Researcher: The target is an MmcQ-like protein from Bacteroidota: MEAEEIRNYCLNKKGVTEGFPFDETTLVFKVGGKMFLLMALEKQPLVFSAKNTADYNEELREQYSQISGAYHMNKTHWNSIICEGLKPEFIKKLIDDSYQLVYESLTKKIKLEINK

The starting binder is an antibody Fv, with heavy (HC) and light (LC) variable domains: VH: EVQLVQSGAEVKKPGSSVKVSCKASGYTSGSYSFSWVRQAPGQGLEWMGEIAPLSGRAYYAQKFQGRVTITADESTSTAYMELSSLRSEDTAVYYCARARLGYLYSLDYWGQGTLVTVSS VL: NFMLTQPHSVSESPGKTVTISCTRSSGSSGKLRVQWYQQRPGSAPTTVIYRNDKRPSGVPDRFSGSIDSSSNSASLTISGLKTEDEADYYCQSYIPHDLIMVFGGGTKLTVL

Predicted complex (target, then binder):
Amino acid sequence: MEAEEIRNYCLNKKGVTEGFPFDETTLVFKVGGKMFLLMALEKQPLVFSAKNTADYNEELREQYSQISGAYHMNKTHWNSIICEGLKPEFIKKLIDDSYQLVYESLTKKIKLEINK
Amino acid sequence: EVQLVQSGAEVKKPGSSVKVSCKASGYTSGSYSFSWVRQAPGQGLEWMGEIAPLSGRAYYAQKFQGRVTITADESTSTAYMELSSLRSEDTAVYYCARARLGYLYSLDYWGQGTLVTVSS
Amino acid sequence: NFMLTQPHSVSESPGKTVTISCTRSSGSSGKLRVQWYQQRPGSAPTTVIYRNDKRPSGVPDRFSGSIDSSSNSASLTISGLKTEDEADYYCQSYIPHDLIMVFGGGTKLTVL
Repeated sequence: MEAEEIRNYCLNKKGVTEGFPFDETTLVFKVGGKMFLLMALEKQPLVFSAKNTADYNEELREQYSQISGAYHMNKTHWNSIICEGLKPEFIKKLIDDSYQLVYESLTKKIKLEINK
Repeated sequence: EVQLVQSGAEVKKPGSSVKVSCKASGYTSGSYSFSWVRQAPGQGLEWMGEIAPLSGRAYYAQKFQGRVTITADESTSTAYMELSSLRSEDTAVYYCARARLGYLYSLDYWGQGTLVTVSS
Repeated sequence: NFMLTQPHSVSESPGKTVTISCTRSSGSSGKLRVQWYQQRPGSAPTTVIYRNDKRPSGVPDRFSGSIDSSSNSASLTISGLKTEDEADYYCQSYIPHDLIMVFGGGTKLTVL
């Protein structure tokens, strides 16, 4: 998947905003004000960081050389994913997992505002 | 306490469709997906597909592609499985099960099962 | 798509040890990862092993799982067999990249 495809996939989810809170080249997606995906726009091959459970992040790192602990994030809950060689459906699944975990951590008030 | 409660047993004619519901209670949604698994009489377990409720994305086993539709209504915490073009070999108990997202496709809670009988 | 093959049935006496095998078909890629489920008659399955060798809370330590990569297989071992262990046992595996989940054919354990 290309960077624009990932961007569009994230933006089609409810309550998602994008921005550059850290620098001019790391595109960050948030749901309800919390980050669920970071994409390094200058990296070749394309890399994004996404959240998952500790056990699954460990399993993914064991199974796939494209997946490692995120460099600037809590490595227990964040992985970096090199997109090259991965099927789009798998990339979308990892994005969905991250969005869902972050969404569920939101307060009931914020969830209601997202679903207005 | 997590519960998955399924719709009641159904008797269907060949060529028709069936839609089974699975309502989740006792947990907050979001960190889980729903899988559908069937078991024909005296037979083993067969995975049909899954859905992530928030994204609405469904994934299907190749055997059922084109005949099964899995949907979810997040507002009611309910998943649905619809199987079309029913045949006698589709007679089975249909289970919904919770697949914990990011837990290696482990199915940790199961509904009670729904018997679907296909007979003329 | 791949298959998981289990023996149709196994039996053993109370207090003894039984091992149930689960073999993944040849030509499959990726590291073998296996869950094990117990199903008593008239009941939905329950997890006894996940991620090859891990027990959920409440599962006795006499249940154990292992992988043999050279034979592309997994094993469920139940030591100190009790009559309550009499059930059907299913292995299940997945390939995360391909979004594939498959169950084995099931093994009927009889405790005599």

How does it sit on the target?

Modeller: All structures and binding effects here are computed predictions, with no experimental measurements behind them. Numbering runs sequentially along each chain and follows no antibody scheme.

CDR-H2 lies along the target helix running from Glu89 to Glu104, while CDR-H3 reaches target Thr53, Tyr56, Glu59 and Gln100. In CDR-L1, LC Arg33 forms salt bridges with target Glu59 and Glu62. CDR-L3 meets the target loops around Tyr64 and Lys87.

Researcher: In CDR-L3, LC His97 rests against target Tyr64, Leu86, Lys87 and Phe90. Its backbone hydrogen-bonds to Tyr64, and its side chain to the Lys87 backbone. Does predicted binding rise after LC H97D?

Modeller: No, it falls sharply. The variant cannot be placed reliably, so its contacts are unknown. A short, charged aspartate is probably a poor substitute for a ring among these largely hydrophobic neighbours.

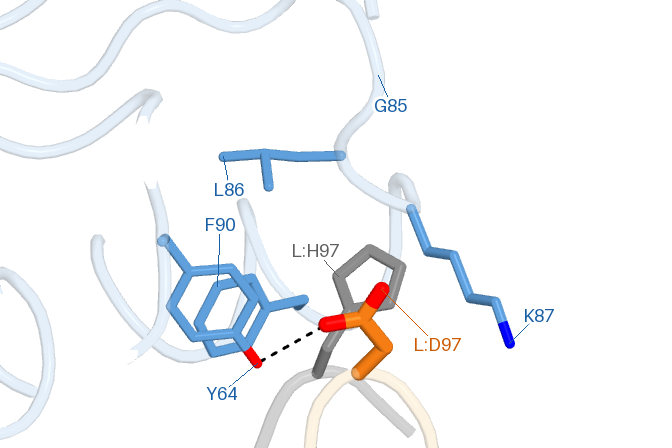
LC H97D, with the old side chain gray, the new one orange, and target Tyr64, Gly85, Leu86, Lys87 and Phe90 blue. Each close-up shows one of several predicted models, with close polar atoms joined by dashes; the description keeps to bonds found in a majority of the models.

Researcher: HC Pro53, in CDR-H2, only grazes target Gln100. What would you expect from HC P53Y?

Modeller: Expect weaker binding. The tyrosine finds no lasting partner, and HC Leu104 loses its contact with target Glu59. Proline may matter here for the shape it gives the loop.

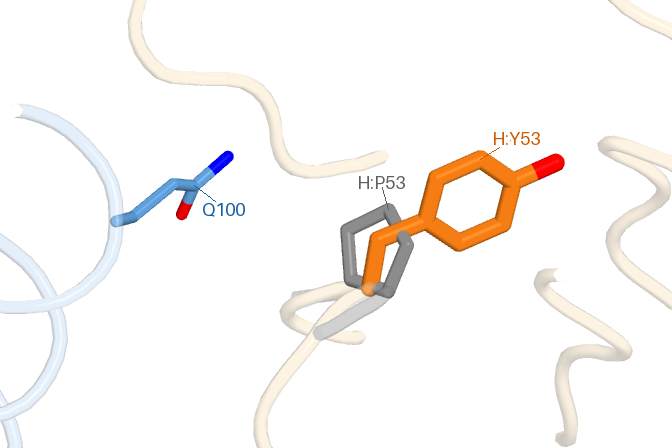
HC P53Y beside target Gln100.

Researcher: HC Tyr59, also in CDR-H2, lies against target Lys93. Does the HC Y59M variant lose predicted affinity?

Modeller: Yes, a great deal, and no dependable binding pose emerges. An aromatic ring offers a flat surface to the hydrocarbon stem of a lysine, which flexible methionine may not reproduce.

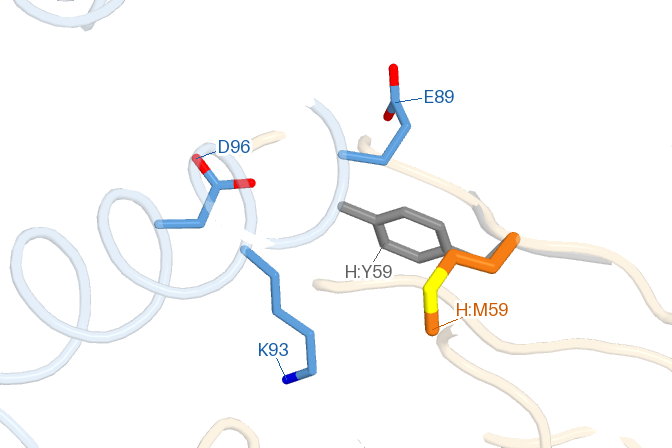
HC Y59M with target Glu89, Lys93 and Asp96.

Researcher: In the same loop, HC Arg57 forms salt bridges with target Glu89 and Asp96, and touches target Tyr9 and the like-charged Lys92. Does modelled binding rise after HC R57Y?

Modeller: No, it stays about flat, so arginine remains. The tyrosine only brushes target Tyr9, Glu89 and Asp96. Relief of the charge repulsion may offset the lost salt bridges.

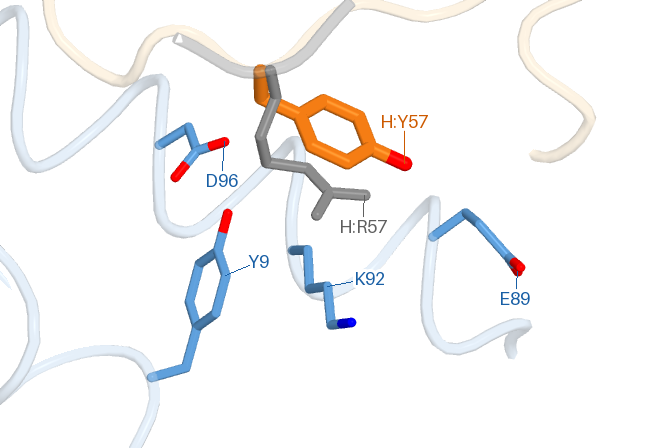
HC R57Y with target Tyr9, Glu89, Lys92 and Asp96.

Researcher: HC Ser55, in CDR-H2, makes glancing contact with target Lys13 and Asp96. What should I expect from HC S55L?

Modeller: Expect stronger binding, and this variant becomes the working design. The leucine settles against target Asp96 and Tyr99, probably covering helix surface that serine is too small to bury.

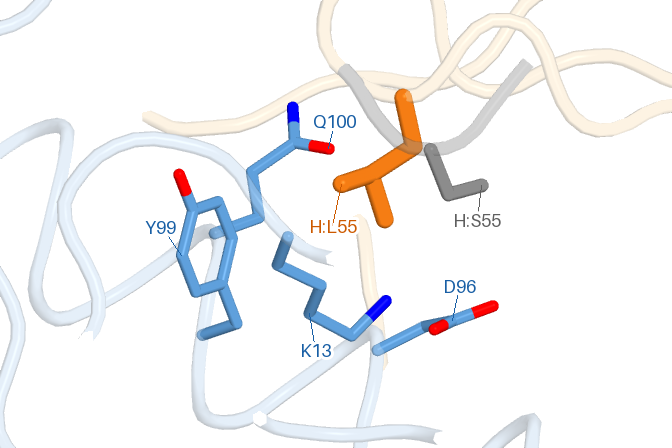
HC S55L with target Lys13, Asp96, Tyr99 and Gln100.

Researcher: In this working design, HC Gly102 of CDR-H3 lightly touches target Asn52, Thr53 and Tyr56. Does HC G102Y cost predicted affinity?

Modeller: Yes, the loss is large, even though the tyrosine presses against target Thr53 and Tyr56. Those contacts do not explain it. The loop may need glycine's small size or backbone freedom.

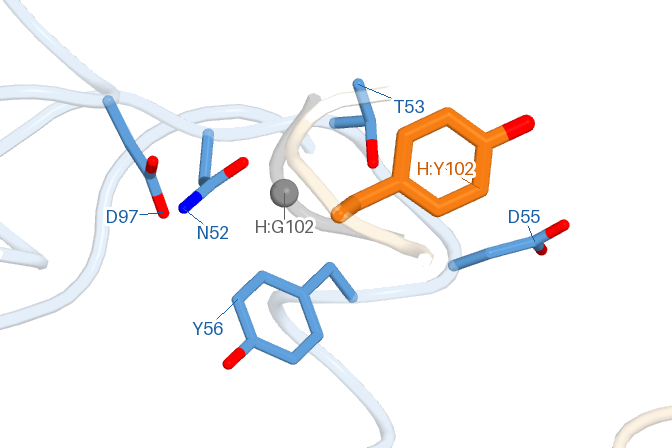
HC G102Y with target Asn52, Thr53, Asp55, Tyr56 and Asp97.

Researcher: Does computed binding rise if that glycine takes a smaller, charged side chain, in HC G102D?

Modeller: No, it falls. The aspartate contacts target Thr53, the HC Tyr32 backbone bonds to target Gln100, and LC Pro96 meets target Leu60 and Tyr64. However, LC Arg51 loses a salt bridge it has in the working design, to target Glu59. A side chain here seems to shift the wider interface.

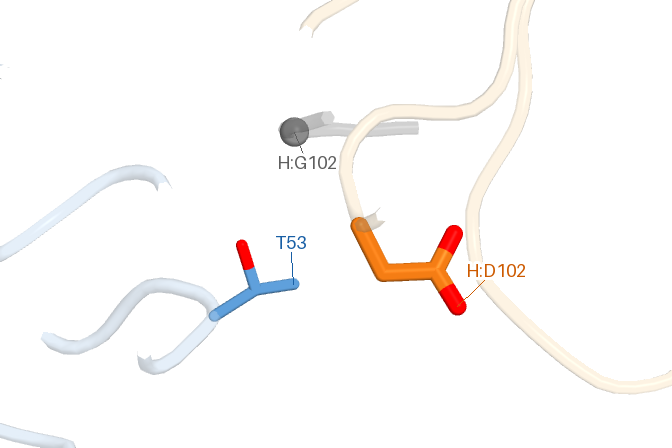
HC G102D near target Thr53, with the old binder laid onto the new pose.

Researcher: HC Tyr105, in CDR-H3, just skims target Tyr56. What would you expect from HC Y105G?

Modeller: Expect roughly unchanged binding, and the tyrosine stays. Glycine holds no contact, while the HC Tyr32 backbone gains a hydrogen bond to target Gln100. The ring apparently contributes little in this pose.

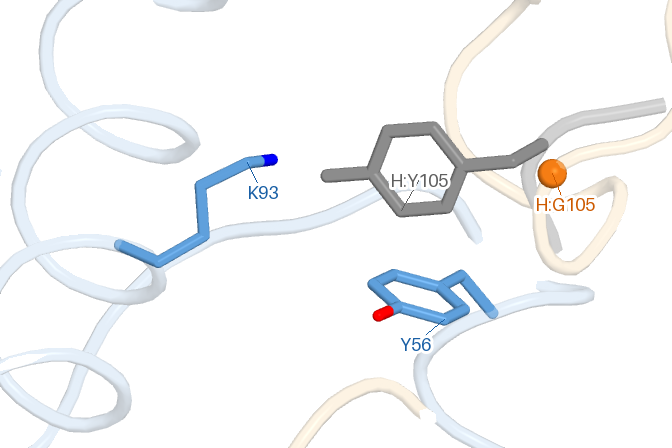
HC Y105G with target Tyr56 and Lys93.

Researcher: Back to HC Tyr59, lying against target Lys93. Does the HC Y59S variant lose modelled affinity?

Modeller: Yes, it does. Serine makes no persistent contact with the target. Together with the methionine result, this suggests that the position benefits from the ring, and that a hydroxyl alone is insufficient.

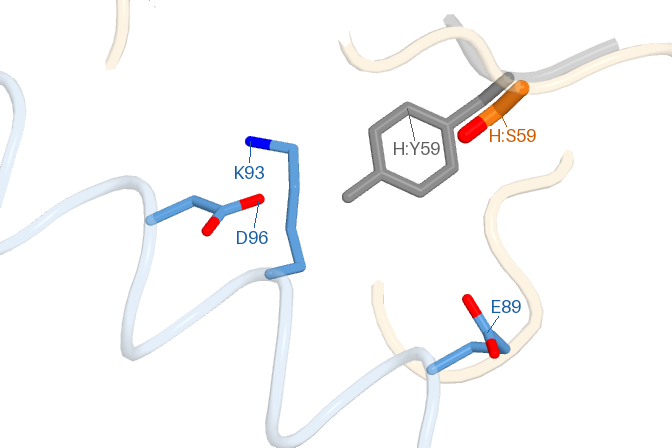
HC Y59S with target Glu89, Lys93 and Asp96.

Researcher: HC Ser106, in CDR-H3, has no stable contact with the target. Does predicted binding rise after HC S106P?

Modeller: Yes, it rises, and the mutation joins HC S55L in the working design. Proline has no target partner either, but HC Tyr105 now hydrogen-bonds to target Thr53, HC Leu104 reaches target Asp55, and HC Ser31 meets target Leu101. The bridge from LC Arg51 to target Glu59 is lost. Proline restricts the backbone, which may hold its neighbours in a more useful position.

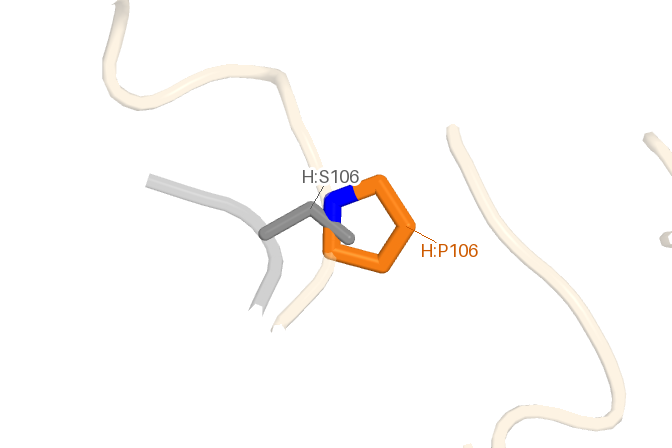
HC S106P, with no target residue close enough to be drawn.

Researcher: HC Leu101, in CDR-H3, now sits against target Asp97 and Gln100. What is the expectation for HC L101A?

Modeller: Expect much weaker binding. Alanine merely grazes target Thr53, and a new hydrogen bond from HC Arg57 to target Tyr9 does not compensate. Leucine probably fills space against the helix that a methyl group leaves empty.

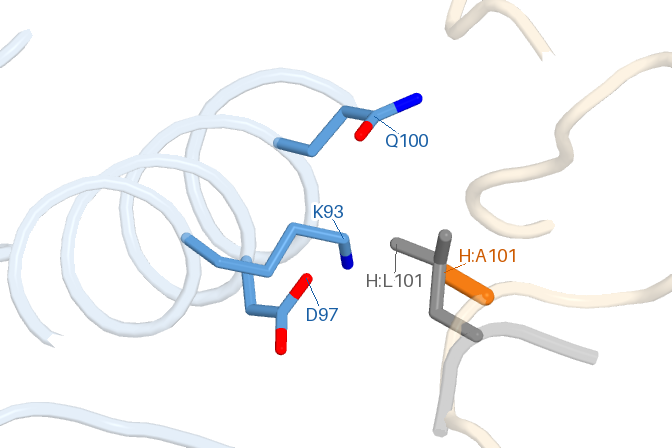
HC L101A with target Lys93, Asp97 and Gln100.

Researcher: With the proline in place, HC Gly102 only brushes target Tyr56. Does HC G102Y lose predicted affinity in this setting?

Modeller: Yes, heavily. The ring contacts target Asn52, Thr53 and Tyr56, but HC Tyr105 loses its bond to that threonine. HC Ser31 also parts from target Leu101, and HC Leu54 from target Tyr99. The added bulk seems to displace existing interactions.

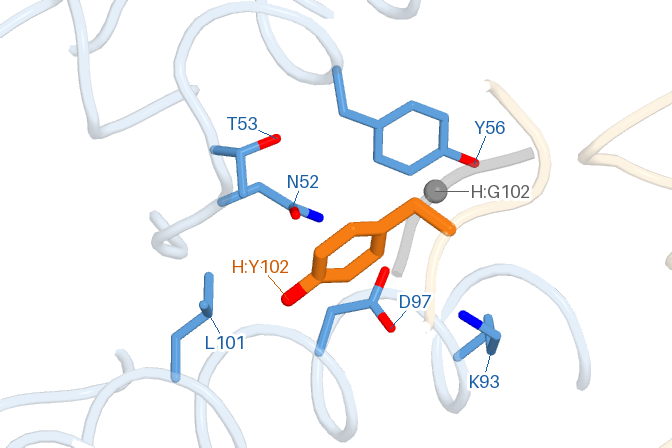
HC G102Y with target Asn52, Thr53, Tyr56, Lys93, Asp97 and Leu101.

Researcher: HC Ala99, early in CDR-H3, makes no sustained target contact. Does computed binding rise after HC A99G?

Modeller: Yes, it rises, and the working design takes this mutation too. Glycine likewise has no regular partner, but HC Leu101 takes over from HC Ser31 in touching target Leu101. Removing the methyl group may let the loop seat one leucine against the other, a good hydrophobic match.

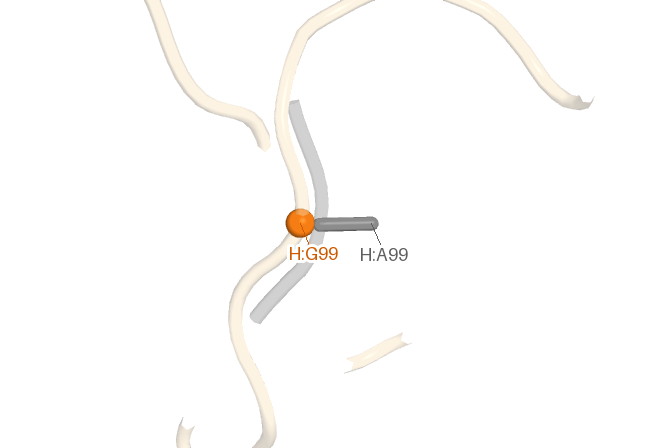
HC A99G, with no target residue near enough to show.

Researcher: HC Gly102 still skims target Tyr56 in this altered loop. What would you expect from HC G102Y now?

Modeller: Expect far weaker binding. The tyrosine lies against target Asp97, and HC Leu101 loses target Leu101. HC Tyr105 trades its bond to target Thr53 and its packing against target Asp55 for a hydrogen bond to that aspartate. Across these backgrounds, the loop appears unable to take the ring without a cost.

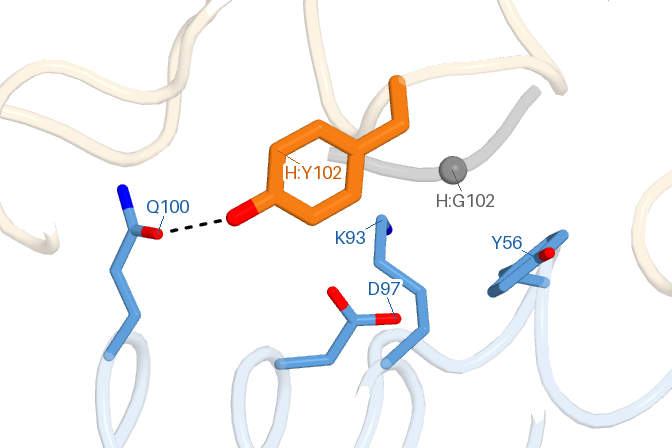
HC G102Y with target Tyr56, Lys93, Asp97 and Gln100.

Researcher: HC Leu101 currently rests on target Gln100 and Leu101. Does the HC L101A variant lose modelled affinity here?

Modeller: Yes, it does. Alanine scarcely reaches target Asp97. HC Tyr105 stops packing against target Asp55, LC Pro96 leaves target Tyr64, and LC Tyr94 loses a hydrogen bond to target Glu59. The leucine may help seat both chains.

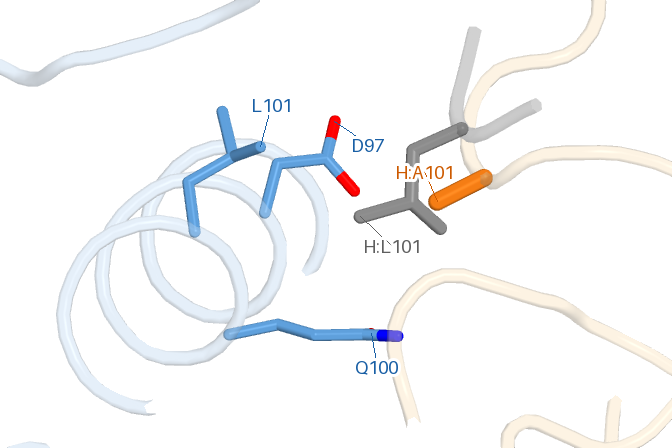
HC L101A with target Asp97, Gln100 and Leu101.

Researcher: In the working design, HC Tyr105 hydrogen-bonds to target Thr53 and leans on target Asp55. Does predicted binding rise after HC Y105G?

Modeller: No, it falls. Glycine keeps neither contact, and HC Leu104 comes away from target Asp55, Tyr56 and Glu59. HC Arg57 gains a salt bridge to target Asp96, HC Leu101 touches target Asp97, and the HC Gly102 backbone bonds to target Tyr56, but these fall short. A previously neutral mutation probably hurts now because the tyrosine has become part of the interface.

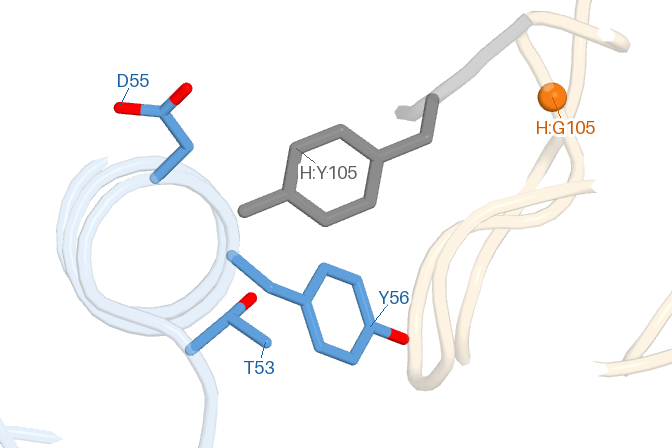
HC Y105G with target Thr53, Asp55 and Tyr56.

Researcher: LC Arg51, in CDR-L2, now lies against target Asp55 and forms a salt bridge with it. What should I expect from LC R51Y?

Modeller: Expect much weaker binding. Tyrosine hardly touches target Asp55, and a restored bridge from HC Arg57 to target Asp96 does not make up for it. This acidic stretch of the target likely favors a positive partner.

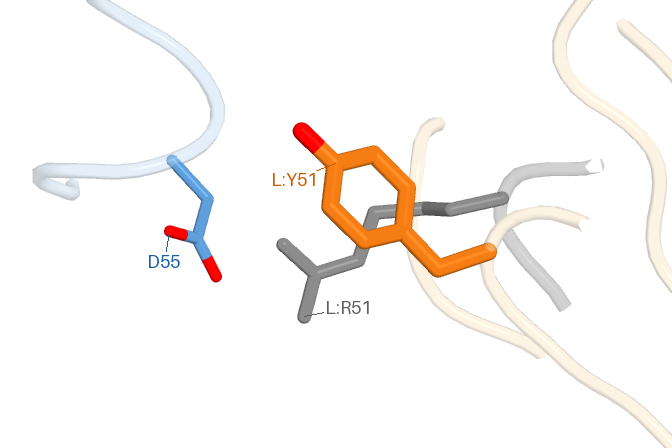
LC R51Y beside target Asp55.

Researcher: Which design comes out best overall?

Modeller: The one carrying HC S55L+A99G+S106P. It is predicted to bind far better than the start, and its interface is modelled with confidence. Its sequence is: VH: EVQLVQSGAEVKKPGSSVKVSCKASGYTSGSYSFSWVRQAPGQGLEWMGEIAPLLGRAYYAQKFQGRVTITADESTSTAYMELSSLRSEDTAVYYCARGRLGYLYPLDYWGQGTLVTVSS VL: NFMLTQPHSVSESPGKTVTISCTRSSGSSGKLRVQWYQQRPGSAPTTVIYRNDKRPSGVPDRFSGSIDSSSNSASLTISGLKTEDEADYYCQSYIPHDLIMVFGGGTKLTVL

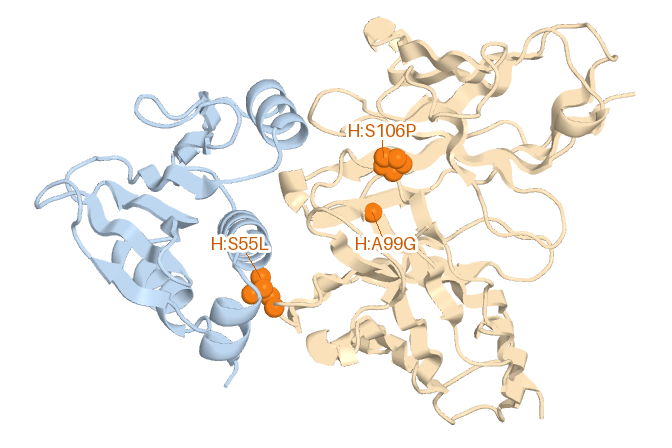
The whole final complex, with the target pale blue, the binder pale orange, and the side chains changed by HC S55L+A99G+S106P as orange spheres.

Researcher: What does this target want from a binder?

Modeller: Along the target helix from Lys93 to Tyr103, the predictions favor substantial hydrophobic side chains: leucines at HC 54, 55 and 101, and tyrosine at HC 59. Around acidic target Asp55, Glu59 and Glu62, they favor the positive charges of LC Arg51 and Arg33, with HC Leu104 packed alongside and HC Tyr105 bonded to target Thr53. By target Tyr64 and Lys87, they favor the ring and hydrogen bonds of LC His97, with LC Asp98 pairing with the lysine. The roles of HC Leu54, HC Leu104, LC Arg33 and LC Asp98 rest on modelled contacts alone, since no variant changes them.

The predictions also favor glycine at HC 99 and proline at HC 106, which probably help by shaping CDR-H3. They argue against replacing HC Gly102 with tyrosine or aspartate, even when that adds contacts, and against giving up HC Pro53, the rings of HC Tyr59 and LC His97, or the charge of LC Arg51. They likewise disfavor trimming HC Leu101, or trimming HC Tyr105 once the loop brings it against the target.